# Shaping a minibinder against a PadR family regulator

The starting design is a 77-residue, three-helix minibinder that lays its second helix across a PadR family transcriptional regulator from Eubacteriales. All structures and changes in binding described here are computed, not measured in the lab.

Target: MDNNKSNFRRGSVELMVLYLLSLRDYYGYELTQILKEQTNGVMDIPVGSLYPALYKLIDAGLISDYKMPAGKRLMRVYYHLEASGKKRLELLLKDYRETHEAINNILNYTGDEEIHE

Starting design: DVEELEEEFEELMREMEEYMEEYMEENGVLDEEERESLRNYFRHIFKAIYYNGKDEGFSEEEIKEYFIEIVEAYFNQ

This is the structural model for those sequences.
């Protein structure tokens, strides 16, 4: 596990995984590659961290998994977004957008405004 | 073939389950409901690591090492 350099990165994994699975079913390695490539390396999640996170989503009923043949003597474990996962994604997106705006409001505060009694 | 792969998975899964049971005993996991929950947790994780790892060309030894790291991390937190 990375040394937890940013709680923002850890807290974002559920949102990003649920979003990617809303586009189509992926298998675990695809998720790691998309996360790494599309975030320019910011979300470089080792498989030892990704699969536990995926299981938590399965246990919560938000996603499911299934096996598919990938060739001669090859199988892949794919993940599928469930209806409850779609609803969770909507809530997470709303929460992310609101939190992002709130944080930026504080980061843009200059201290010029008078504090009211 | 796929059937042969499944047999190899089941054999390695049994080996990893024995390893996992050792860690549960060492860490004082006595409640059977908790033990069963952990078995399901790690079984699902190992399944994903095994099949996707084989698809990506990882050796059986590399797959076992990844799983052991996860088990150890869980109990050493």
């Amino acid at each position: 596990m990375d040394n937890n350099k940013s709680n923002f990165r850890r807290g974002s994994v559920e949102l990003m995984v649920l979003y990617l699975l809303s586009l189509r079913d992926y298998y675990g390695y695809e998720l790691t590659q998309i996360l790494k490539e599309q975030t320019n390396g910011v979300m470089d999640i080792p498989v030892g961290s990704l699969y536990p996170a995926l299981y938590k989503l399965i246990d919560a009923g938000l996603i499911s998994d299934y096996k598919m043949p990938a060739g001669k003597r090859l199988m892949r474990v794919y993940y599928h977004l469930e209806a409850s996962g779609k609803k969770r994604l909507e809530l997470l997106l709303k929460d992310y957008r609101e939190t992002h705006e709130a944080i930026n409001n504080i980061l843009n505060y200059t201290g010029d405004e008078e504090i009211h009694e | 073939d796929v059937e042969e792969l499944e047999e190899e998975f089941e054999e390695l899964m049994r080996e990893m389950e024995e390893y996992m049971e050792e860690y549960m005993e060492e860490n004082g996991v006595l409640d059977e409901e908790e033990r069963e929950s952990l078995r399901n947790y790690f079984r699902h994780i190992f399944k994903a690591i095994y099949y996707n790892g084989k698809d990506e060309g990882f050796s059986e030894e590399e797959i076992k090492e990844y799983f052991i790291e996860i088990v150890e991390a869980y109990f050493n937190q």

Helix 2 covers the target's Tyr51, Pro52, Tyr55 and Val77. Helix 1 meets the target's Lys67 and Arg73 through Met75, while helix 3 rests on its Val47 and Gly48.

Each variant is made from, and compared with, the best design so far, called the reference. Edited residues belong to the binder, and the partners they touch belong to the target.

## The central helix and its flanks

What happens with Tyr41 to Met, which starts against Pro52 and Tyr55, and Ala48 to Pro, against target Tyr51? The pair is expected to help and becomes the reference. Met41 keeps Tyr55, and Pro48 shifts to Val77. The proline ring may suit that nonpolar surface, though this variant cannot separate the edits.

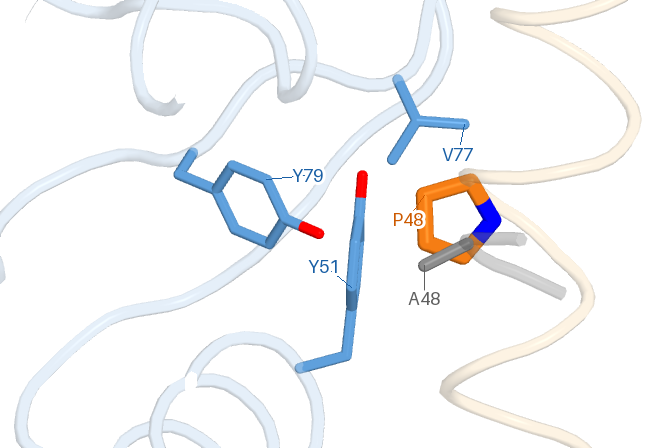
Ala48 to Pro, old side chain gray and new orange, with target Tyr51, Val77 and Tyr79 in blue. In every panel, a dashed line is a polar contact in that particular model; the text follows the consensus of the predictions, so the two can differ.

Binder Asn52 touches Tyr27 and hydrogen-bonds to the Val77 backbone, while Phe58 touches Tyr29. What about Asn52 to Tyr with Phe58 to Met? Little change is predicted, so the reference stays. Tyr52 takes over Tyr29 as Met58 lets go, and new helix 1 contacts may offset the lost bond.

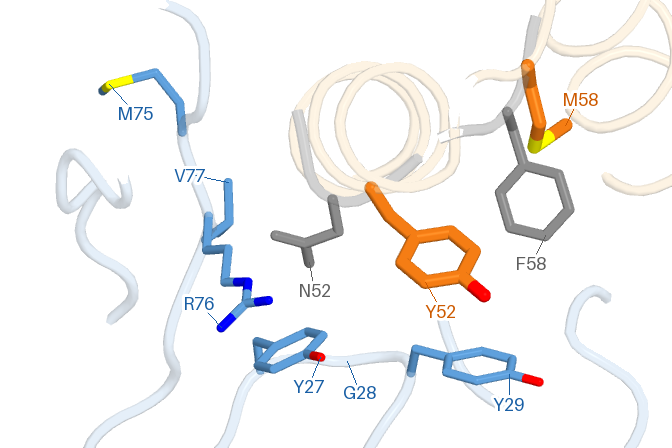
Asn52 to Tyr and Phe58 to Met, near target Tyr27, Tyr29 and Val77.

Does Glu6 to Asp, at a salt bridge with Lys67, matter alongside Asn76 to Lys, at a faint contact with Met1? The pair is computed to be neutral and is dropped. Lys76 has no lasting partner, and the shorter acid still reaches Lys67.

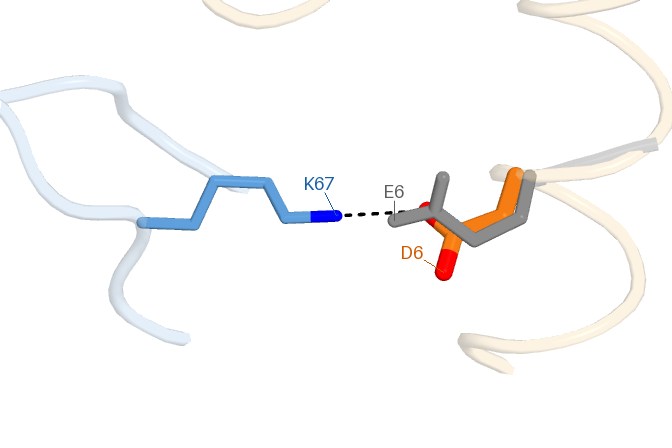
Glu6 to Asp, beside target Lys67.

Binder Lys47 pairs with Asp65, and Ile70 rests on Val47 and target Tyr51. How does Lys47 to Ile with Ile70 to Met fare? Predicted binding holds level, leaving the reference unchanged. Ile47 grazes Val77, while Met70 moves onto Gly48 and Pro52, perhaps compensating for the lost salt bridge.

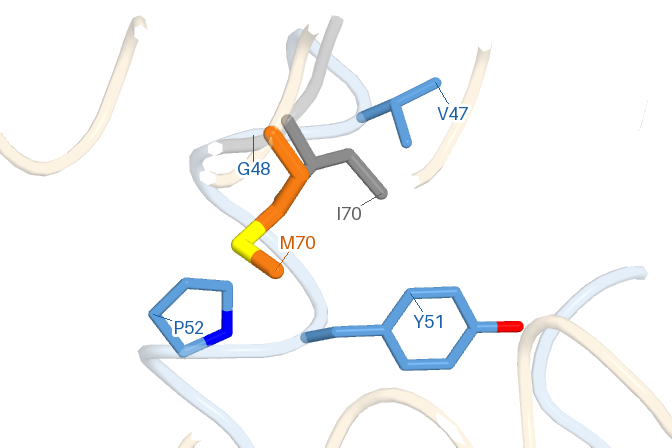
Ile70 to Met, near target Val47, Gly48, Tyr51 and Pro52.

What does Tyr66 to Leu do, replacing a ring that leans on target Val47 and Tyr51? It is expected to help greatly and is carried forward. Leu66 only brushes Val47 and Gly48, but target Tyr51 gains packing from binder Pro48 and a hydrogen bond from Asn52. A smaller nonpolar side chain probably lets helix 2 settle better.

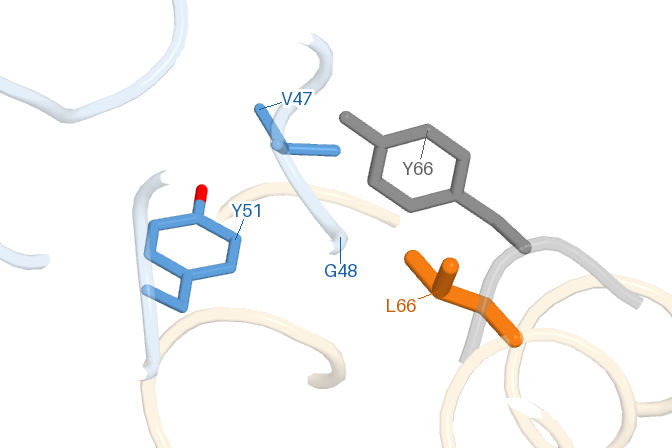
Tyr66 to Leu, near target Val47, Gly48 and Tyr51.

## Along the target's strands

Binder Asn40 grazes Tyr55, Asp55 pairs with Arg76, and Leu66 brushes Val47 and Gly48. What follows from Asn40 to Trp, Asp55 to Lys and Leu66 to Asn? The set is computed to be strongly unfavorable. No reliable placement emerges, so repulsion between Lys55 and target Arg76 is only one possible cause.

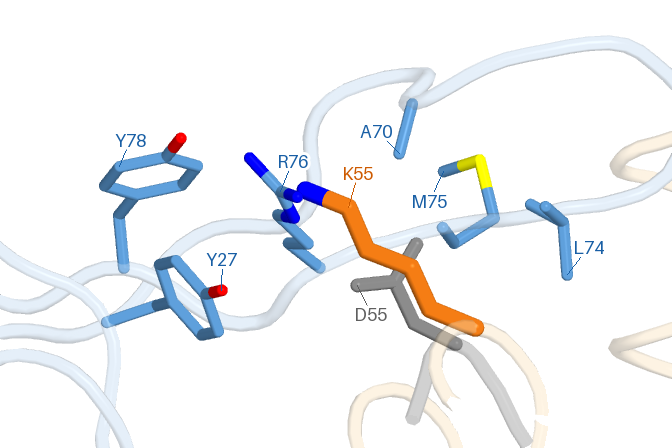
Asp55 to Lys, overlaid on the reference's pose, near target Leu74 and Arg76.

Binder Lys47 and Asp55 form salt bridges with Asp65 and Arg76, and Pro48 touches target Tyr51 and Val77. What about Lys47 to Ile, Pro48 to Val and Asp55 to Tyr? Together they are expected to hurt. Ile47 finds no steady partner, Val48 keeps only Val77, and Tyr55 spreads over Tyr27, Ala70, Leu74 and Arg76. That extra packing apparently cannot repay the losses.

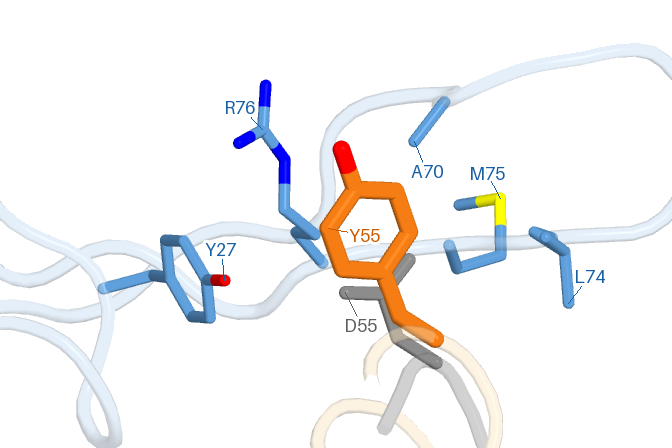
Asp55 to Tyr, near target Tyr27, Ala70, Leu74 and Arg76.

And Pro48 to Ala alone, at that contact with target Tyr51 and Val77? This reversal is expected to hurt badly. Ala48 retains target Tyr51 but loses Val77, and the binder's Asn52 and Phe58 leave Tyr29. Proline's particular shape seems to position the surrounding interface.

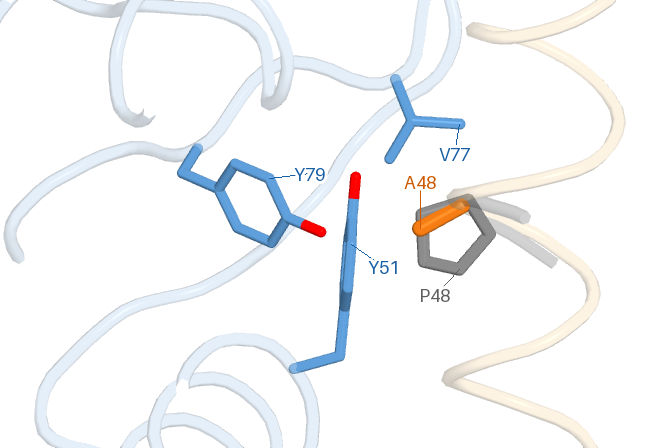
Pro48 to Ala, near target Tyr51, Val77 and Tyr79.

Binder Val2 touches Met75, His44 touches Tyr55, and Asn52 hydrogen-bonds to target Tyr51 and the Val77 backbone. How do Val2 to Tyr, His44 to Arg and Asn52 to Asp fare? The trio is computed to be favorable and becomes the reference. Tyr2 adds Pro69, Arg73 and a bond to the Gly71 backbone. Arg44 pairs with Asp65 in place of binder Lys47, and Asp52 bonds to target Tyr51 and the Tyr29 backbone. Any of these could contribute.

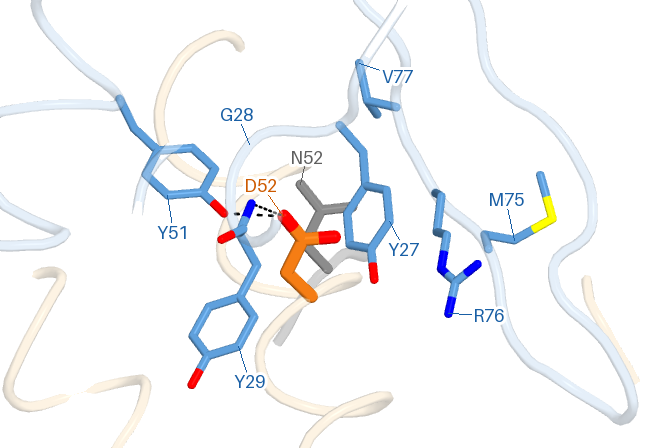
Asn52 to Asp, near target Tyr27, Gly28, Tyr29 and Tyr51.

## Around the rim

Does Tyr74 to His matter, at a position without a stable target contact? It is computed to be neutral and is not kept. His74 also has no partner, which probably explains why.

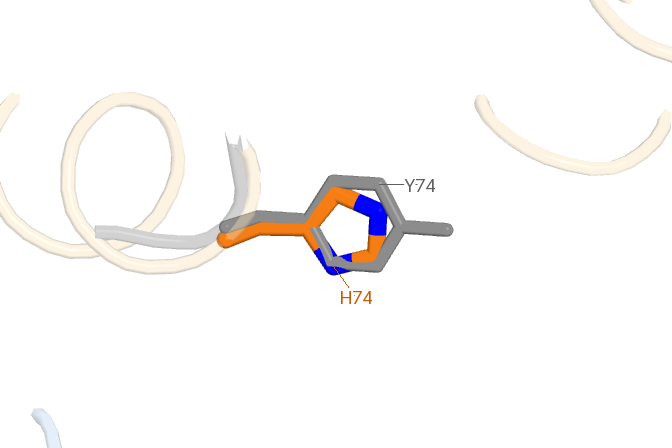
Tyr74 to His, with no target residue close enough to show.

Binder Gly53 has no regular partner, Glu56 touches Tyr29, and Ile70 touches Gly48. What comes of Gly53 to Leu, Glu56 to Val and Ile70 to Val? No real change is expected, and the reference stands. Both valines preserve the old contacts, while Leu53 reaches Tyr29 and Val47 without evident benefit.

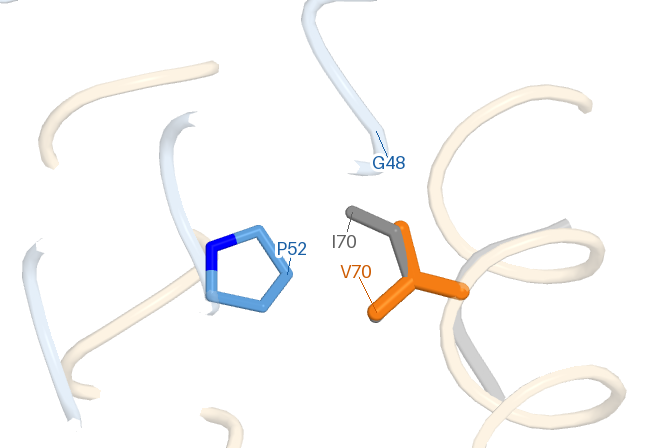
Ile70 to Val, near target Gly48 and Pro52.

Binder Tyr2 spans Pro69, Gly71, Arg73 and Met75, Asp55 meets Leu74 and Arg76, and Glu56 touches Tyr29. What about Tyr2 to Val, Asp55 to Tyr and Glu56 to Met? This variant is computed to be unfavorable. Met56 holds Tyr29, but Val2 keeps only Met75 and Tyr55 only Leu74. The shorter reach at position 2 or the lost Arg76 salt bridge may be responsible.

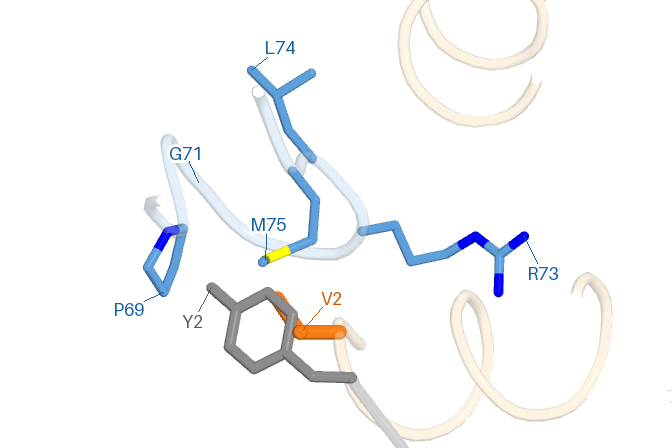
Tyr2 to Val, near target Pro69, Gly71, Arg73 and Met75.

What if Asp52 to Asn, Asp55 to His and Glu56 to Val replace the acids that meet the Tyr29 backbone, Arg76 and Tyr29, respectively? The combination is expected to hurt. Asn52 trades the Tyr29 backbone for that of Val77, His55 hydrogen-bonds to Arg76, and Val56 stays on Tyr29. Binder Arg44 also loses Asp65. Removing the charge at position 52 is a plausible cause, but is not isolated.

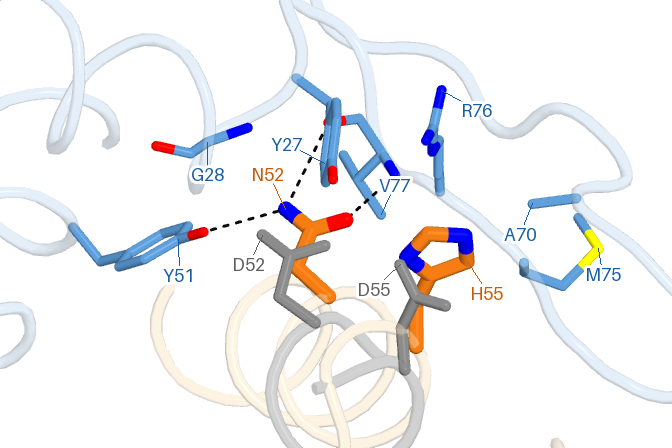
Asp52 to Asn and Asp55 to His, near target Tyr27, Tyr51, Arg76 and Val77.

Binder Glu6 and Asp55 pair with Lys67 and Arg76, and Ile70 touches Gly48. What do Glu6 to Leu, Asp55 to Asn and Ile70 to Thr do? Their computed effect is negligible, and none is kept. Leu6 disengages, Asn55 bonds to the Met75 backbone, and Thr70 touches Pro52. New hydrogen bonds, including one from binder Glu69 to Gly48, may balance the missing salt bridges.

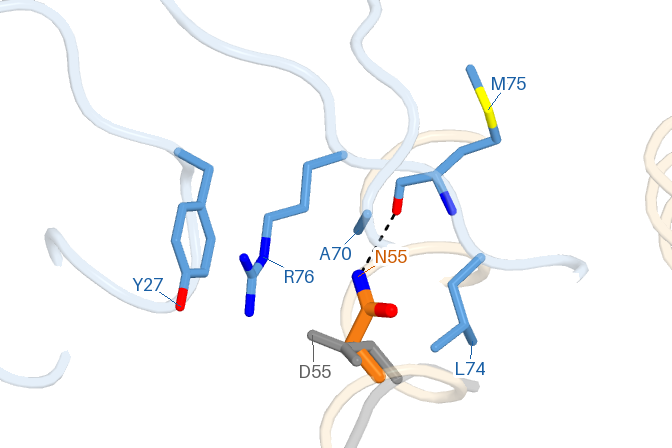
Asp55 to Asn, near target Leu74, Met75 and Arg76.

## Among the target's tyrosines

Binder Arg44 meets Tyr55 and Asp65, while Asp52 bonds to target Tyr29 and Tyr51. How does Arg44 to Tyr with Asp52 to Leu fare? It is expected to hurt severely. The binder cannot be placed with confidence, though leucine's inability to make aspartate's hydrogen bonds suggests a reason.

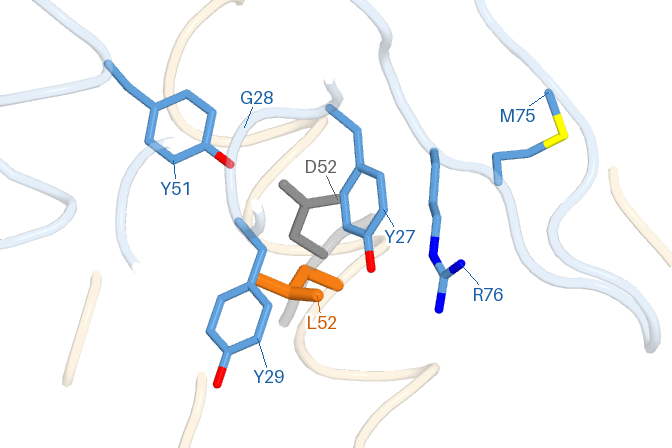
Asp52 to Leu, near target Tyr27, Gly28, Tyr29 and Tyr51.

Binder Met20 has no steady partner, Asp55 meets Leu74 and Arg76, and Glu56 touches Tyr29. What about Met20 to Ile, Asp55 to Ser and Glu56 to Val? These edits are computed to be favorable and enter the reference. Ile20 remains off the interface, Ser55 hydrogen-bonds to Arg76, and Val56 keeps Tyr29. Binder Asp52 gains a Gly28 backbone bond and packing against target Tyr51. Smaller, uncharged neighbors may let it seat more closely, outweighing the salt bridges lost at binder positions 6, 44 and 55.

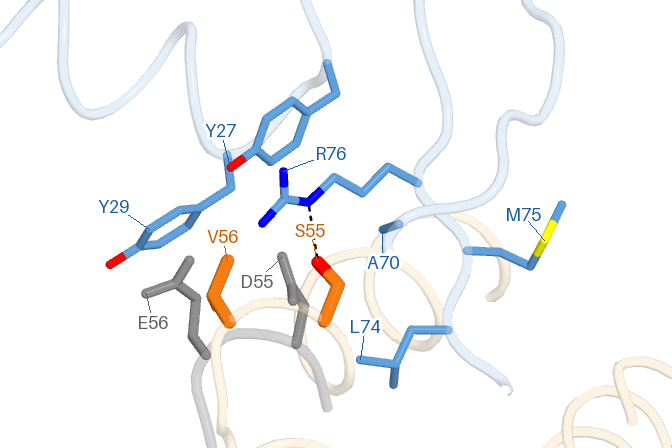
Asp55 to Ser and Glu56 to Val, near target Tyr29 and Arg76.

Binder Ile45 sits on target Tyr51, Pro52 and Tyr55, and Val56 on Tyr29. What follows from Ile45 to Phe with Val56 to Ile? The computed effect is strongly unfavorable. Ile56 adds Tyr27, but Phe45 loses target Tyr51, and binder Met41 leaves Tyr55. The added bulk probably disturbs a close fit.

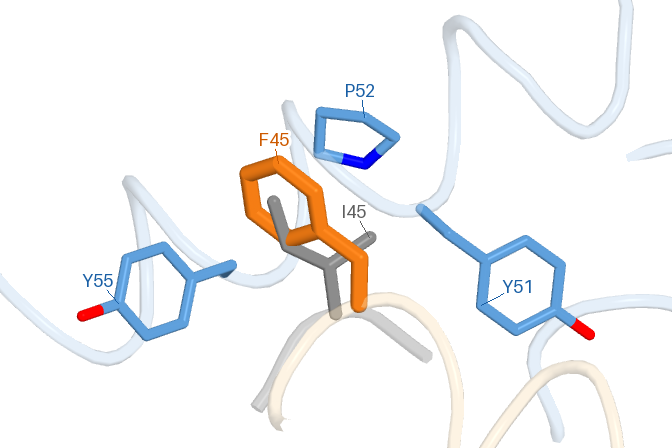
Ile45 to Phe, near target Tyr51, Pro52 and Tyr55.

The binder's own Tyr51 lies on Lys67, Met75 and Val77. Its Asp52 bonds to the Gly28, Tyr29 and Val77 backbones, and Ile70 touches Gly48 and Pro52. What about Tyr51 to His, Asp52 to Glu and Ile70 to Pro? They are expected to hurt greatly, and no dependable arrangement is found. A smaller ring, an overlong acid or a proline distorting helix 3 could each be responsible.

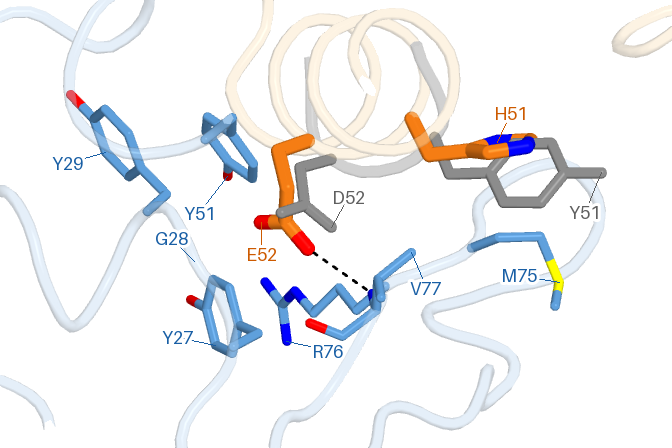
Binder Asp52 to Glu and Tyr51 to His, near target Gly28, Tyr29, Met75 and Val77.

What does Ile49 to Arg do at a contact with target Val47 and Tyr51? It is computed to be highly unfavorable. Arg49 loses Val47, and binder Asp52 loses its packing against target Tyr51. This nonpolar site likely accommodates a long, charged side chain poorly.

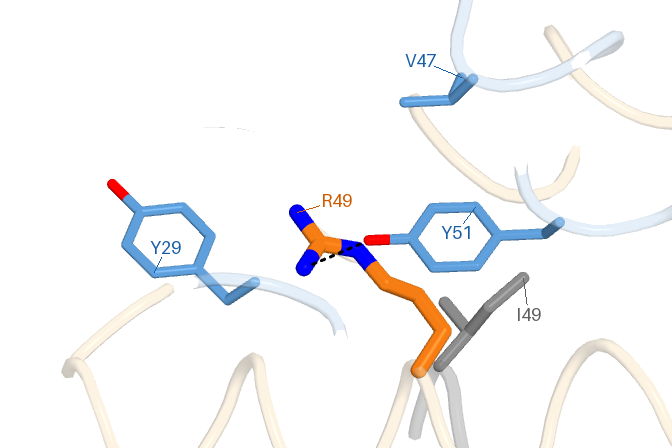
Ile49 to Arg, near target Tyr29, Val47 and Tyr51.

## The whole interface

The best design is the reference completed by Ile20, Ser55 and Val56, which also carries Tyr2, Met41, Arg44, Pro48, Asp52 and Leu66. Its interface is confidently modelled, and it is computed to be far more favorable than the start.

Final design: DYEELEEEFEELMREMEEYIEEYMEENGVLDEEERESLRNMFRRIFKPIYYDGKSVGFSEEEIKELFIEIVEAYFNQ

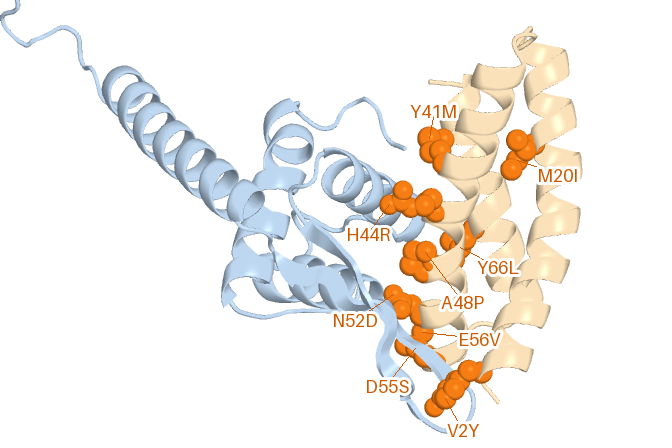
The final complex, target pale blue and binder pale orange, with side chains that differ from the start as orange spheres.

The predictions favor a compact nonpolar center on helix 2, with Ile45, Pro48 and Ile49 covering target Val47, Tyr51, Pro52, Tyr55 and Val77. Single edits give the clearest support: proline over alanine at binder position 48, isoleucine over arginine at 49, and leucine over tyrosine at 66.

Combined edits suggest a short acid at binder position 52, bonding to target Tyr51 and the backbone around Gly28 and Tyr29, with small, uncharged neighbors at 55 and 56. The favored design also lays its aromatic Tyr2 and Tyr51 on the target's strands around Met75.

The predictions argue against charge at binder position 49 and, less certainly, against extra bulk at 45, leucine or glutamate at 52, and lysine or tyrosine at 55. Salt bridges at the rim appear replaceable, and added contacts alone do not ensure better predicted binding.